Editing a nanobody against a Deinococcus DUF3006 protein

The target is a DUF3006 domain-containing protein from Deinococcus: MADRFVIERFEEDLVVIEWHDRSLDLPRVWLPQAAQEGDHLKVIAKDGHVTFEIDAAATQQALQANQQALNALNAKDDGGDLDL

The starting nanobody, numbered sequentially along its chain: QVQLQESGGGLVQAGGSLRLSCAASGRTFGIKIMGWFRKAPGKEREFVAAILLLTGTTYYADSVKGRFAFSRDNAKNTVYLQMNSLKPEDTAVYYCVAVEVRQGDDGSYENKEYWGQGTQVTVSS

Modelled complex:
């Protein structure tokens, strides 16, 4: 089972997080400084502490999936079928 | 459930401009791509343009490059297609599409497409 915290956007001192079918607002300062929109986050809970780290592998997989979905949509523009 | 509402179609003289809008509502945070297709009488539906919502990266059909510009609002719920230097060949019903890209519990990715009802663009010579 994959845990999927995804940064949707930043709003001032808050970050809007997608988690499954829900939206969460978290303080920006809880996240790594390098975090960007579209980044996947690991949630690490240890000894009563929760930290967030960027999951580069999951982030890259999501970017590839989005690009593949776009390519499937776009490949139908040669005057033929919309299917790939 | 995502609903798409197009607006901005109409009648315009060749060389003119129109701006199409598509507003997404409902459970939109899983939508990663928005785009436009068009359908002219006697022709198959063709791709016009798409945008990756998180990065703002845009893609265009060759027939519209340099004339059409695609953009998004800050909340990423509404997209705009600015259509300049319009030609009679651009006459069509323009459909907004939104693509949900989500990872299932097994780690695989699923895509779901949502389509608007279309807005008529007519370019007269």
């Amino acid at each position: 089972m994959a845990d999927r915290f995804v940064i949707e956007r930043f709003e001032e001192d808050l970050v809007v997080i997608e988690w499954h079918d829900r939206s969460l607002d978290l303080p920006r300062v809880w996240l790594p400084q390098a975090a960007q929109e579209g980044d996947h986050l690991k949630v690490i809970a240890k000894d009563g502490h929760v930290t967030f780290e960027i999951d580069a592998a999951a982030t890259q997989q999501a970017l590839q999936a989005n690009q593949q979905a776009l390519n499937a949509l776009n490949a139908k523009d040669d005057g033929g079928d919309l299917d790939l | 459930q995502v609903q798409l509402q197009e607006s901005g179609g109409g009648l315009v003289q060749a060389g003119g401009s129109l701006r199409l809008s598509c507003a997404a509502s409902g459970r939109t945070f899983g939508i990663k791509i928005m785009g436009w297709f068009r359908k002219a009488p006697g022709k198959e539906r063709e791709f016009v343009a798409a945008i990756l919502l998180l990065t703002g990266t845009t893609y265009y059909a060759d027939s519209v490059k340099g004339r059409f510009a695609f953009s998004r609002d800050n909340a990423k719920n509404t997209v705009y297609l600015q259509m300049n230097s319009l030609k009679p060949e651009d006459t069509a019903v323009y459909y907004c599409v939104a693509v949900e890209v989500r990872q299932g519990d097994d780690g695989s990715y699923e895509n779901k497409e949502y389509w608007g009802q279309g807005t008529q663009v007519t370019v007269s010579s």

All structures and binding outcomes here are computed, not measured.

We begin with Y109L in the binder's CDR3, where tyrosine lies against the target's helical Q61, A62 and A65. Set against the starting sequence, our working design, the variant has inferior predicted binding. Leucine touches A65 and Q68 instead and may fit this spot poorly. The edit is dropped.

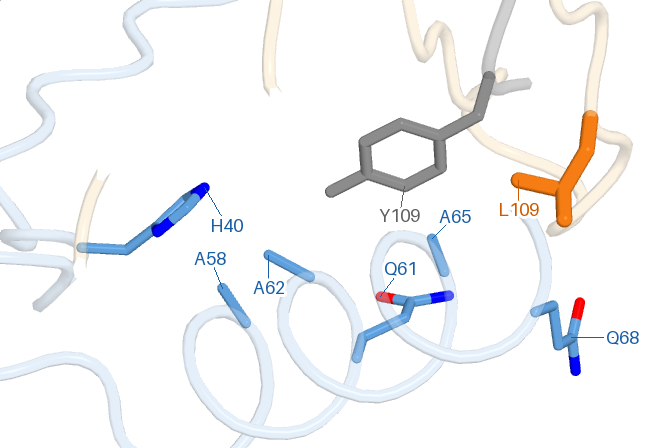
Y109L near target Q61, A62, A65 and Q68, with the old side chain gray, the new one orange and target residues blue. These views use one predicted model apiece and draw its polar contacts as dashes; some don't hold up in repeat predictions, and the text doesn't count them.

L52M changes a CDR2 leucine that rests on target L70. The variant is predicted to be no different from the working design in binding. Methionine keeps L70 and reaches N66 and Q67, while binder R45 loses target L82. The extra reach seems to buy nothing overall, and leucine stays.

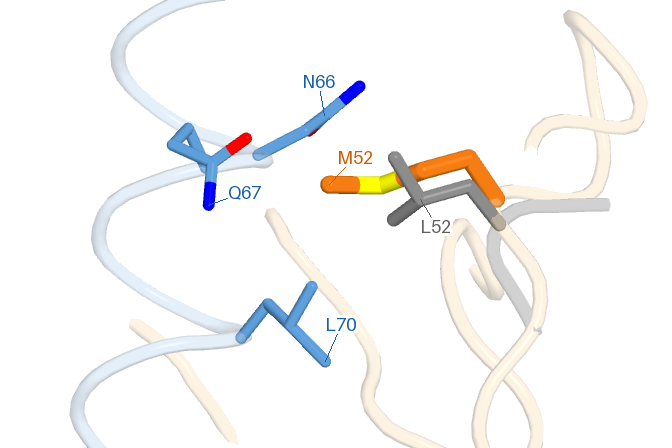
L52M beside target N66, Q67 and L70.

Y109F removes the hydroxyl from the ring lying along target Q61, A62 and A65. With this edit, the nanobody is expected to bind about as strongly. Phenylalanine keeps those contacts, suggesting that the hydroxyl contributes little. We retain tyrosine.

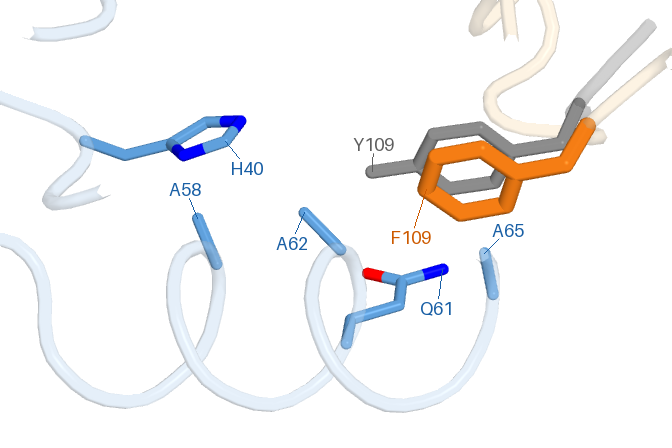
Y109F beside target Q61, A62 and A65.

G104E replaces a CDR3 glycine whose backbone hydrogen-bonds to target R4. Modelled in complex, the variant seems no different as a binder. Glutamate finds no lasting partner, and framework contacts rearrange elsewhere. The bond to R4 appears dispensable, and the edit is not kept.

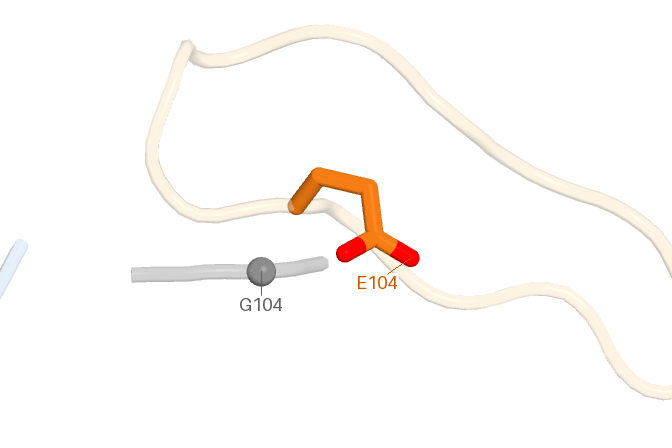
G104E, with no target residue near enough to be drawn.

A50L enlarges a CDR2 alanine that only grazes target L70. Predicted affinity is similar to the working design's. Leucine meets target L70 and L73, but binder V99 loses L73, and binder K76 loses its bonds to target E8 and E37. Gains and losses may cancel, so alanine remains.

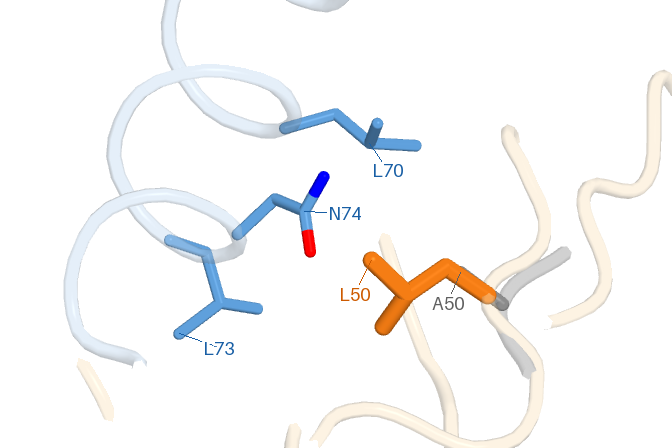
A50L near target L70, L73 and N74, with the old binder superimposed on the new pose.

The next design pairs I33V with Y109N. CDR1's I33 touches target A69 and L70, and Y109 covers Q61, A62 and A65. Compared with the working design, its computed binding is indistinguishable. Valine keeps only L70 and asparagine merely brushes the helix, while binder A50 and L52 gain contact with L70 and N66. A ring at 109 is thus not always needed, and lost contacts alone do not explain Y109L. Neither edit is adopted.

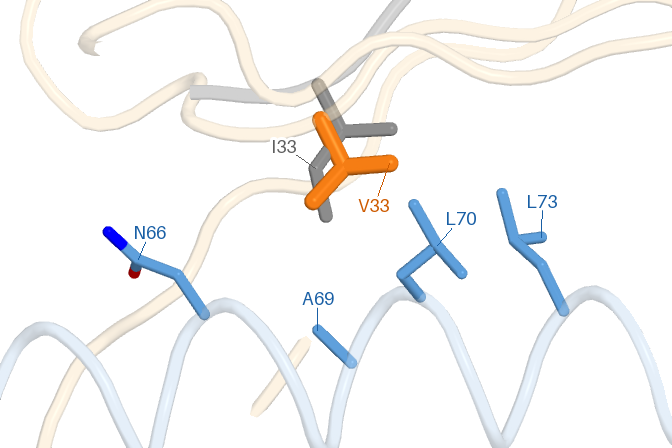
I33V beside target N66, A69, L70 and L73.

G104L and D105G alter CDR3 residues that hold target R4, through a backbone hydrogen bond and a salt bridge respectively. This variant is predicted to be neither stronger nor weaker than the working design. Neither new residue keeps a stable contact, so these links to R4 probably carry little weight. Both edits are set aside.

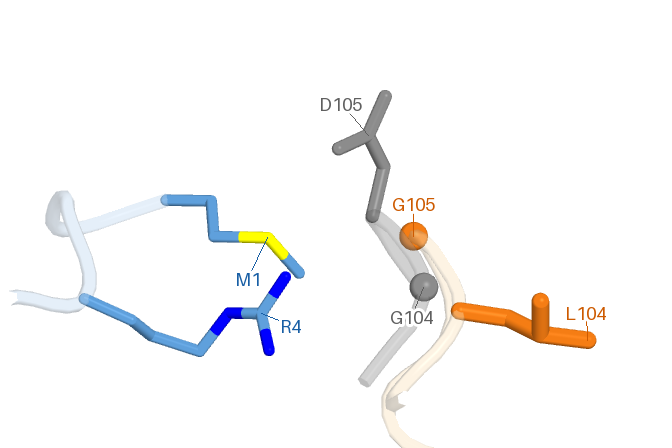
G104L and D105G near target M1 and R4.

L54F replaces a CDR2 leucine at the fringe of target E8, E37 and G38. So edited, the nanobody should bind about as strongly, according to the prediction. The ring settles against those residues and V6, but covering a partly charged surface with a nonpolar group may yield little. Leucine stays.

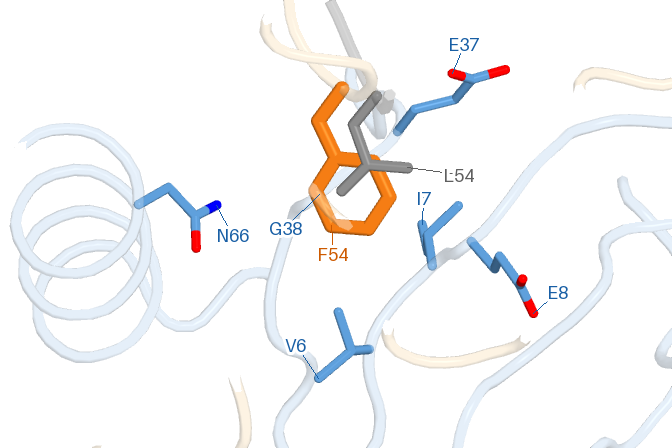
L54F beside target V6, E8, E37 and G38.

D105Y replaces the aspartate paired with target R4. In the modelled complex, the variant appears to bind equally well. Tyrosine leans on target H20, and binder Q103 gains a hydrogen bond to R4. The salt bridge again looks optional, and the working design is unchanged.

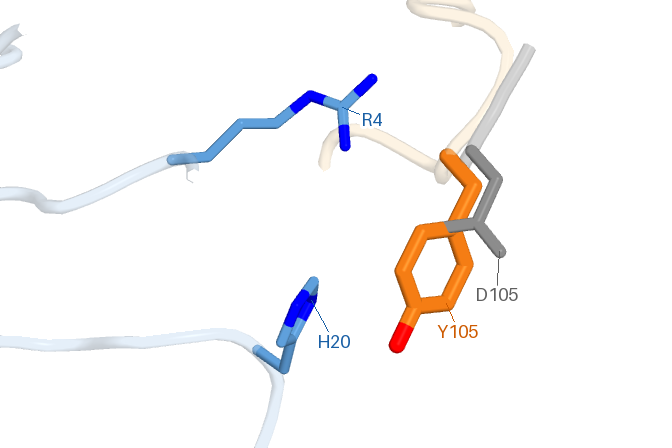
D105Y near target R4 and H20.

K32R and Y59V come together. In CDR1, K32 forms a salt bridge with target E18 and touches N66; in CDR2, Y59 hydrogen-bonds to Q67 and rests on L70. Predicted affinity is higher. Arginine keeps N66 and pairs with target E8, while valine only skims L70 and N74. Binder R27 now pairs with E18, and the backbone of binder G30 bonds to E8. Better engagement of these acidic strands may explain the gain, though neither edit can be credited alone. Both enter the working design.

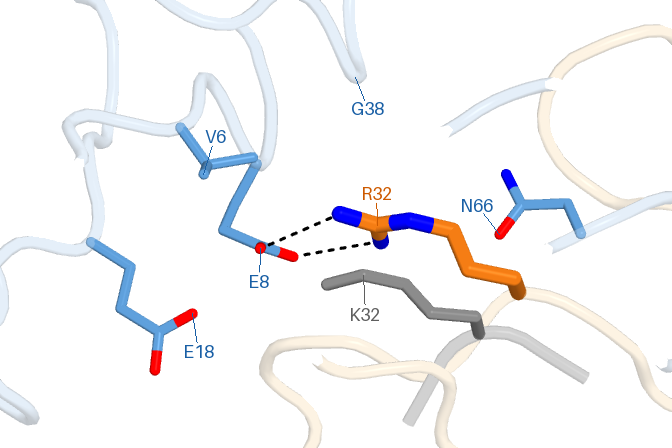
K32R among target E8, E18 and N66.

Next come R32K and L52S. R32 bridges to target E8 and touches N66, and L52 now lies against N66 and L70. Against the new working design, computed binding is far inferior. Lysine hardly reaches N66, and CDR1 loses the new bonds to E8 and E18. Serine hydrogen-bonds to N66 but leaves L70. Either the lost polar network or the lost hydrophobic contact could be responsible. We keep R32 and L52.

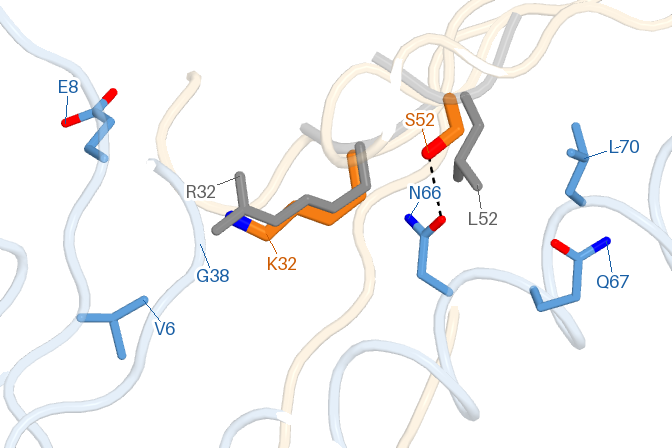
R32K and L52S near target E8, N66 and L70.

I33F and A50L enlarge two residues facing the target helix, where I33 touches A69 and L70, and A50 grazes L70 and L73. The variant is predicted to be a much weaker binder. Both new side chains contact L70, but the nanobody sits differently and its R27 loses target E18. Since A50L alone was tolerated in the starting sequence, crowding from phenylalanine or from the pair is plausible. Both are dropped.

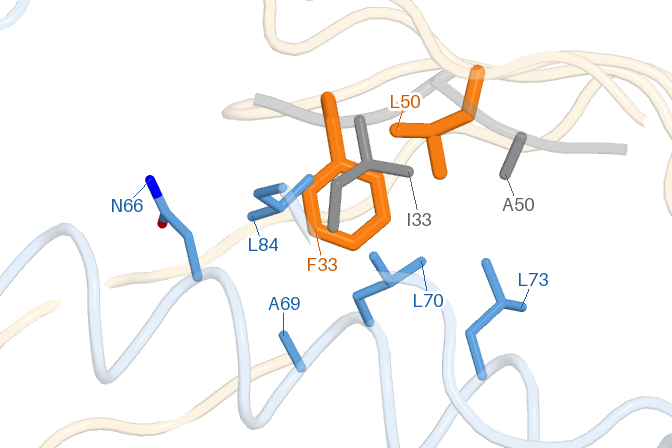
I33F and A50L beside target N66, A69, L70 and L73.

R32P and Y109K replace the arginine paired with target E8 and the tyrosine along Q61, A62 and A65. With these edits, the nanobody is expected to bind far less strongly. It moves on the target, with proline touching only N66 and lysine meeting L84. Proline cannot form a salt bridge and may distort CDR1, but the edits' effects cannot be separated. Neither is kept.

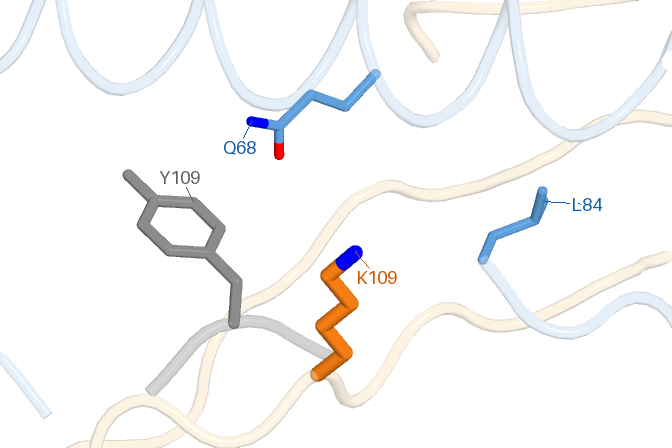
Y109K near target Q68 and L84, with the old binder superimposed on the new pose.

F29K replaces a CDR1 ring lying across target E8, V16, E18 and S23. Modelled with the target, the variant seems to bind about as well. Lysine pairs with E8, hydrogen-bonds to S23 and touches E18 and D21. However, binder R32 switches from E8 to E18, and R27 loses E18, so the charges seem mostly to trade partners. Phenylalanine stays.

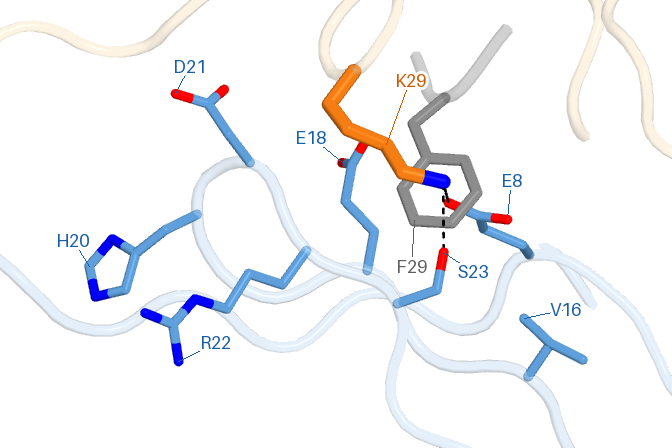
F29K among target E8, E18, D21 and S23.

G30H gives a side chain to the CDR1 glycine whose backbone bonds to target E8. Predicted affinity is higher than the working design's. Histidine hydrogen-bonds to target E18, D21 and the backbone of H20, and its own backbone bonds to E18. Binder R32 pairs with E18 as R27 lets go, and F29 moves onto D21 and R22. A hydrogen-bond donor probably suits this acidic patch. H30 joins the working design.

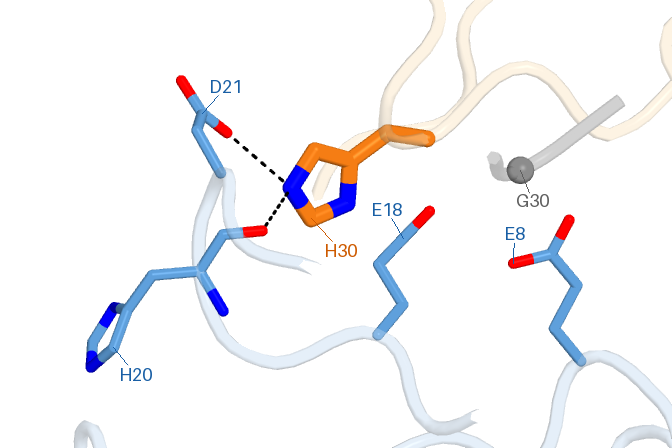
G30H beside target E8, E18, H20 and D21.

F29L is combined with R102Y. F29 now rests on target E18, D21 and R22, and CDR3's R102 forms a salt bridge with D21. Set against the working design, the variant shows inferior predicted binding. Leucine keeps the ring's partners, but tyrosine has no lasting contact, and binder H30 loses its backbone bond to E18. The missing salt bridge is a plausible cause, though F29L may contribute. Both are dropped.

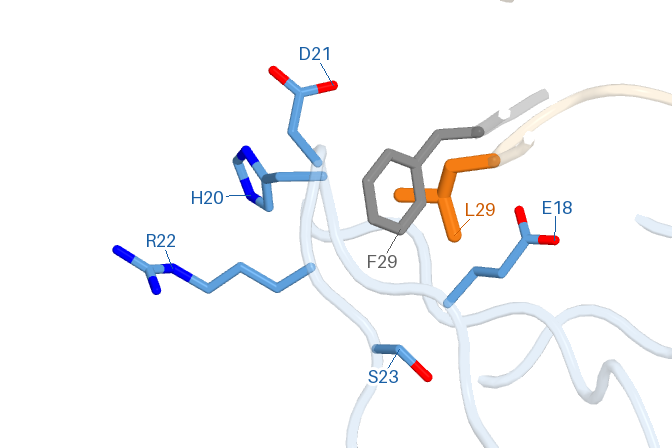
F29L beside target E18, D21 and R22.

Another design pairs F29L with H30D, replacing the ring on target E18, D21 and R22 and the histidine bonded to E18, H20 and D21. It is predicted to be a far weaker binder. Leucine again keeps its neighbours, but aspartate loses the hydrogen bonds and puts a negative charge beside E18 and D21. Repulsion probably explains why this pair fares worse than the preceding one. Neither edit is kept.

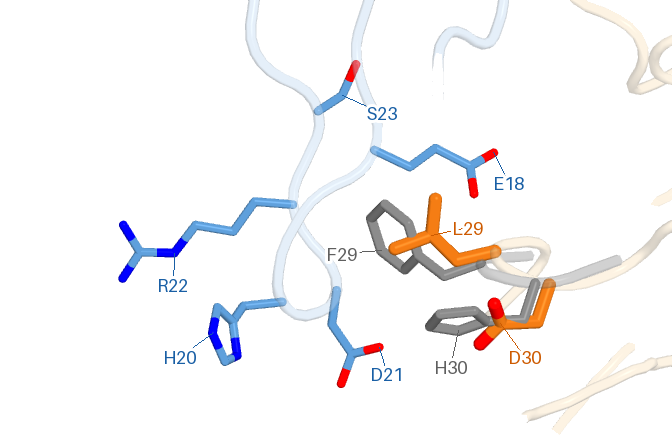
F29L and H30D near target E18, H20, D21 and R22.

H30F and Y109V replace that same histidine and the tyrosine now touching target A62 and A65. With these edits, the nanobody is expected to bind less strongly. Phenylalanine cannot donate histidine's side-chain hydrogen bonds and only brushes V6, E18 and D21, while valine keeps just A65. Either loss could matter, and the working design stands.

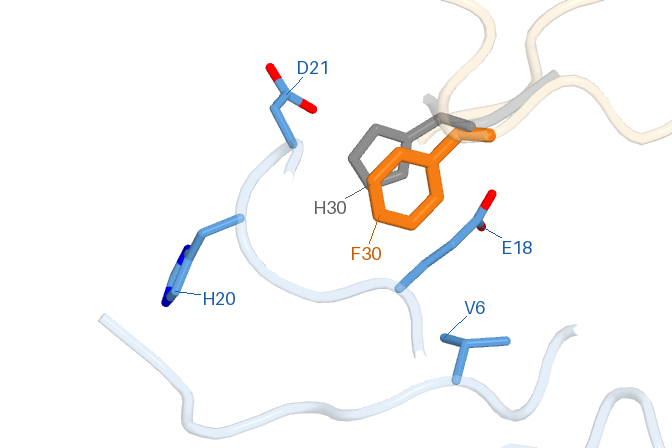
H30F near target V6, E18, H20 and D21.

The best design carries G30H, K32R and Y59V. It is predicted to bind far better than the start, through a confidently modelled interface.

Its sequence is: QVQLQESGGGLVQAGGSLRLSCAASGRTFHIRIMGWFRKAPGKEREFVAAILLLTGTTVYADSVKGRFAFSRDNAKNTVYLQMNSLKPEDTAVYYCVAVEVRQGDDGSYENKEYWGQGTQVTVSS

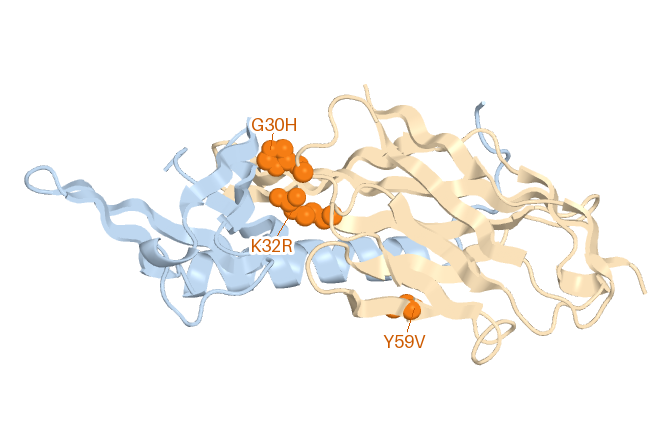
The whole final complex, with the target pale blue, the binder pale orange and the side chains that differ from the start as orange spheres.

What does this target want? At its acidic patch around E18 and D21, the predictions favor hydrogen-bond donors and positive charge: histidine at binder position 30, supported by arginines at 32 and 102. The evidence for H30 is clearest, because the arginines were changed only alongside other edits. Position 29 accepts phenylalanine or, in the G30 background, lysine.

Along the target helix, the predictions favor keeping nonpolar side chains. Binder I33, L52 and V59 meet L70, while F37, F47, V97 and V99 surround L73. At 109, tyrosine and phenylalanine serve equally well against A62 and A65. Extra bulk at 50 or 54 brings no predicted gain, and the bonds from 104 and 105 to target R4 appear expendable.

The predictions argue against an acidic residue at 30 and leucine at 109. They also disfavor enlarging 33 and 50 together, and designs that give up R32 along with L52 or Y109.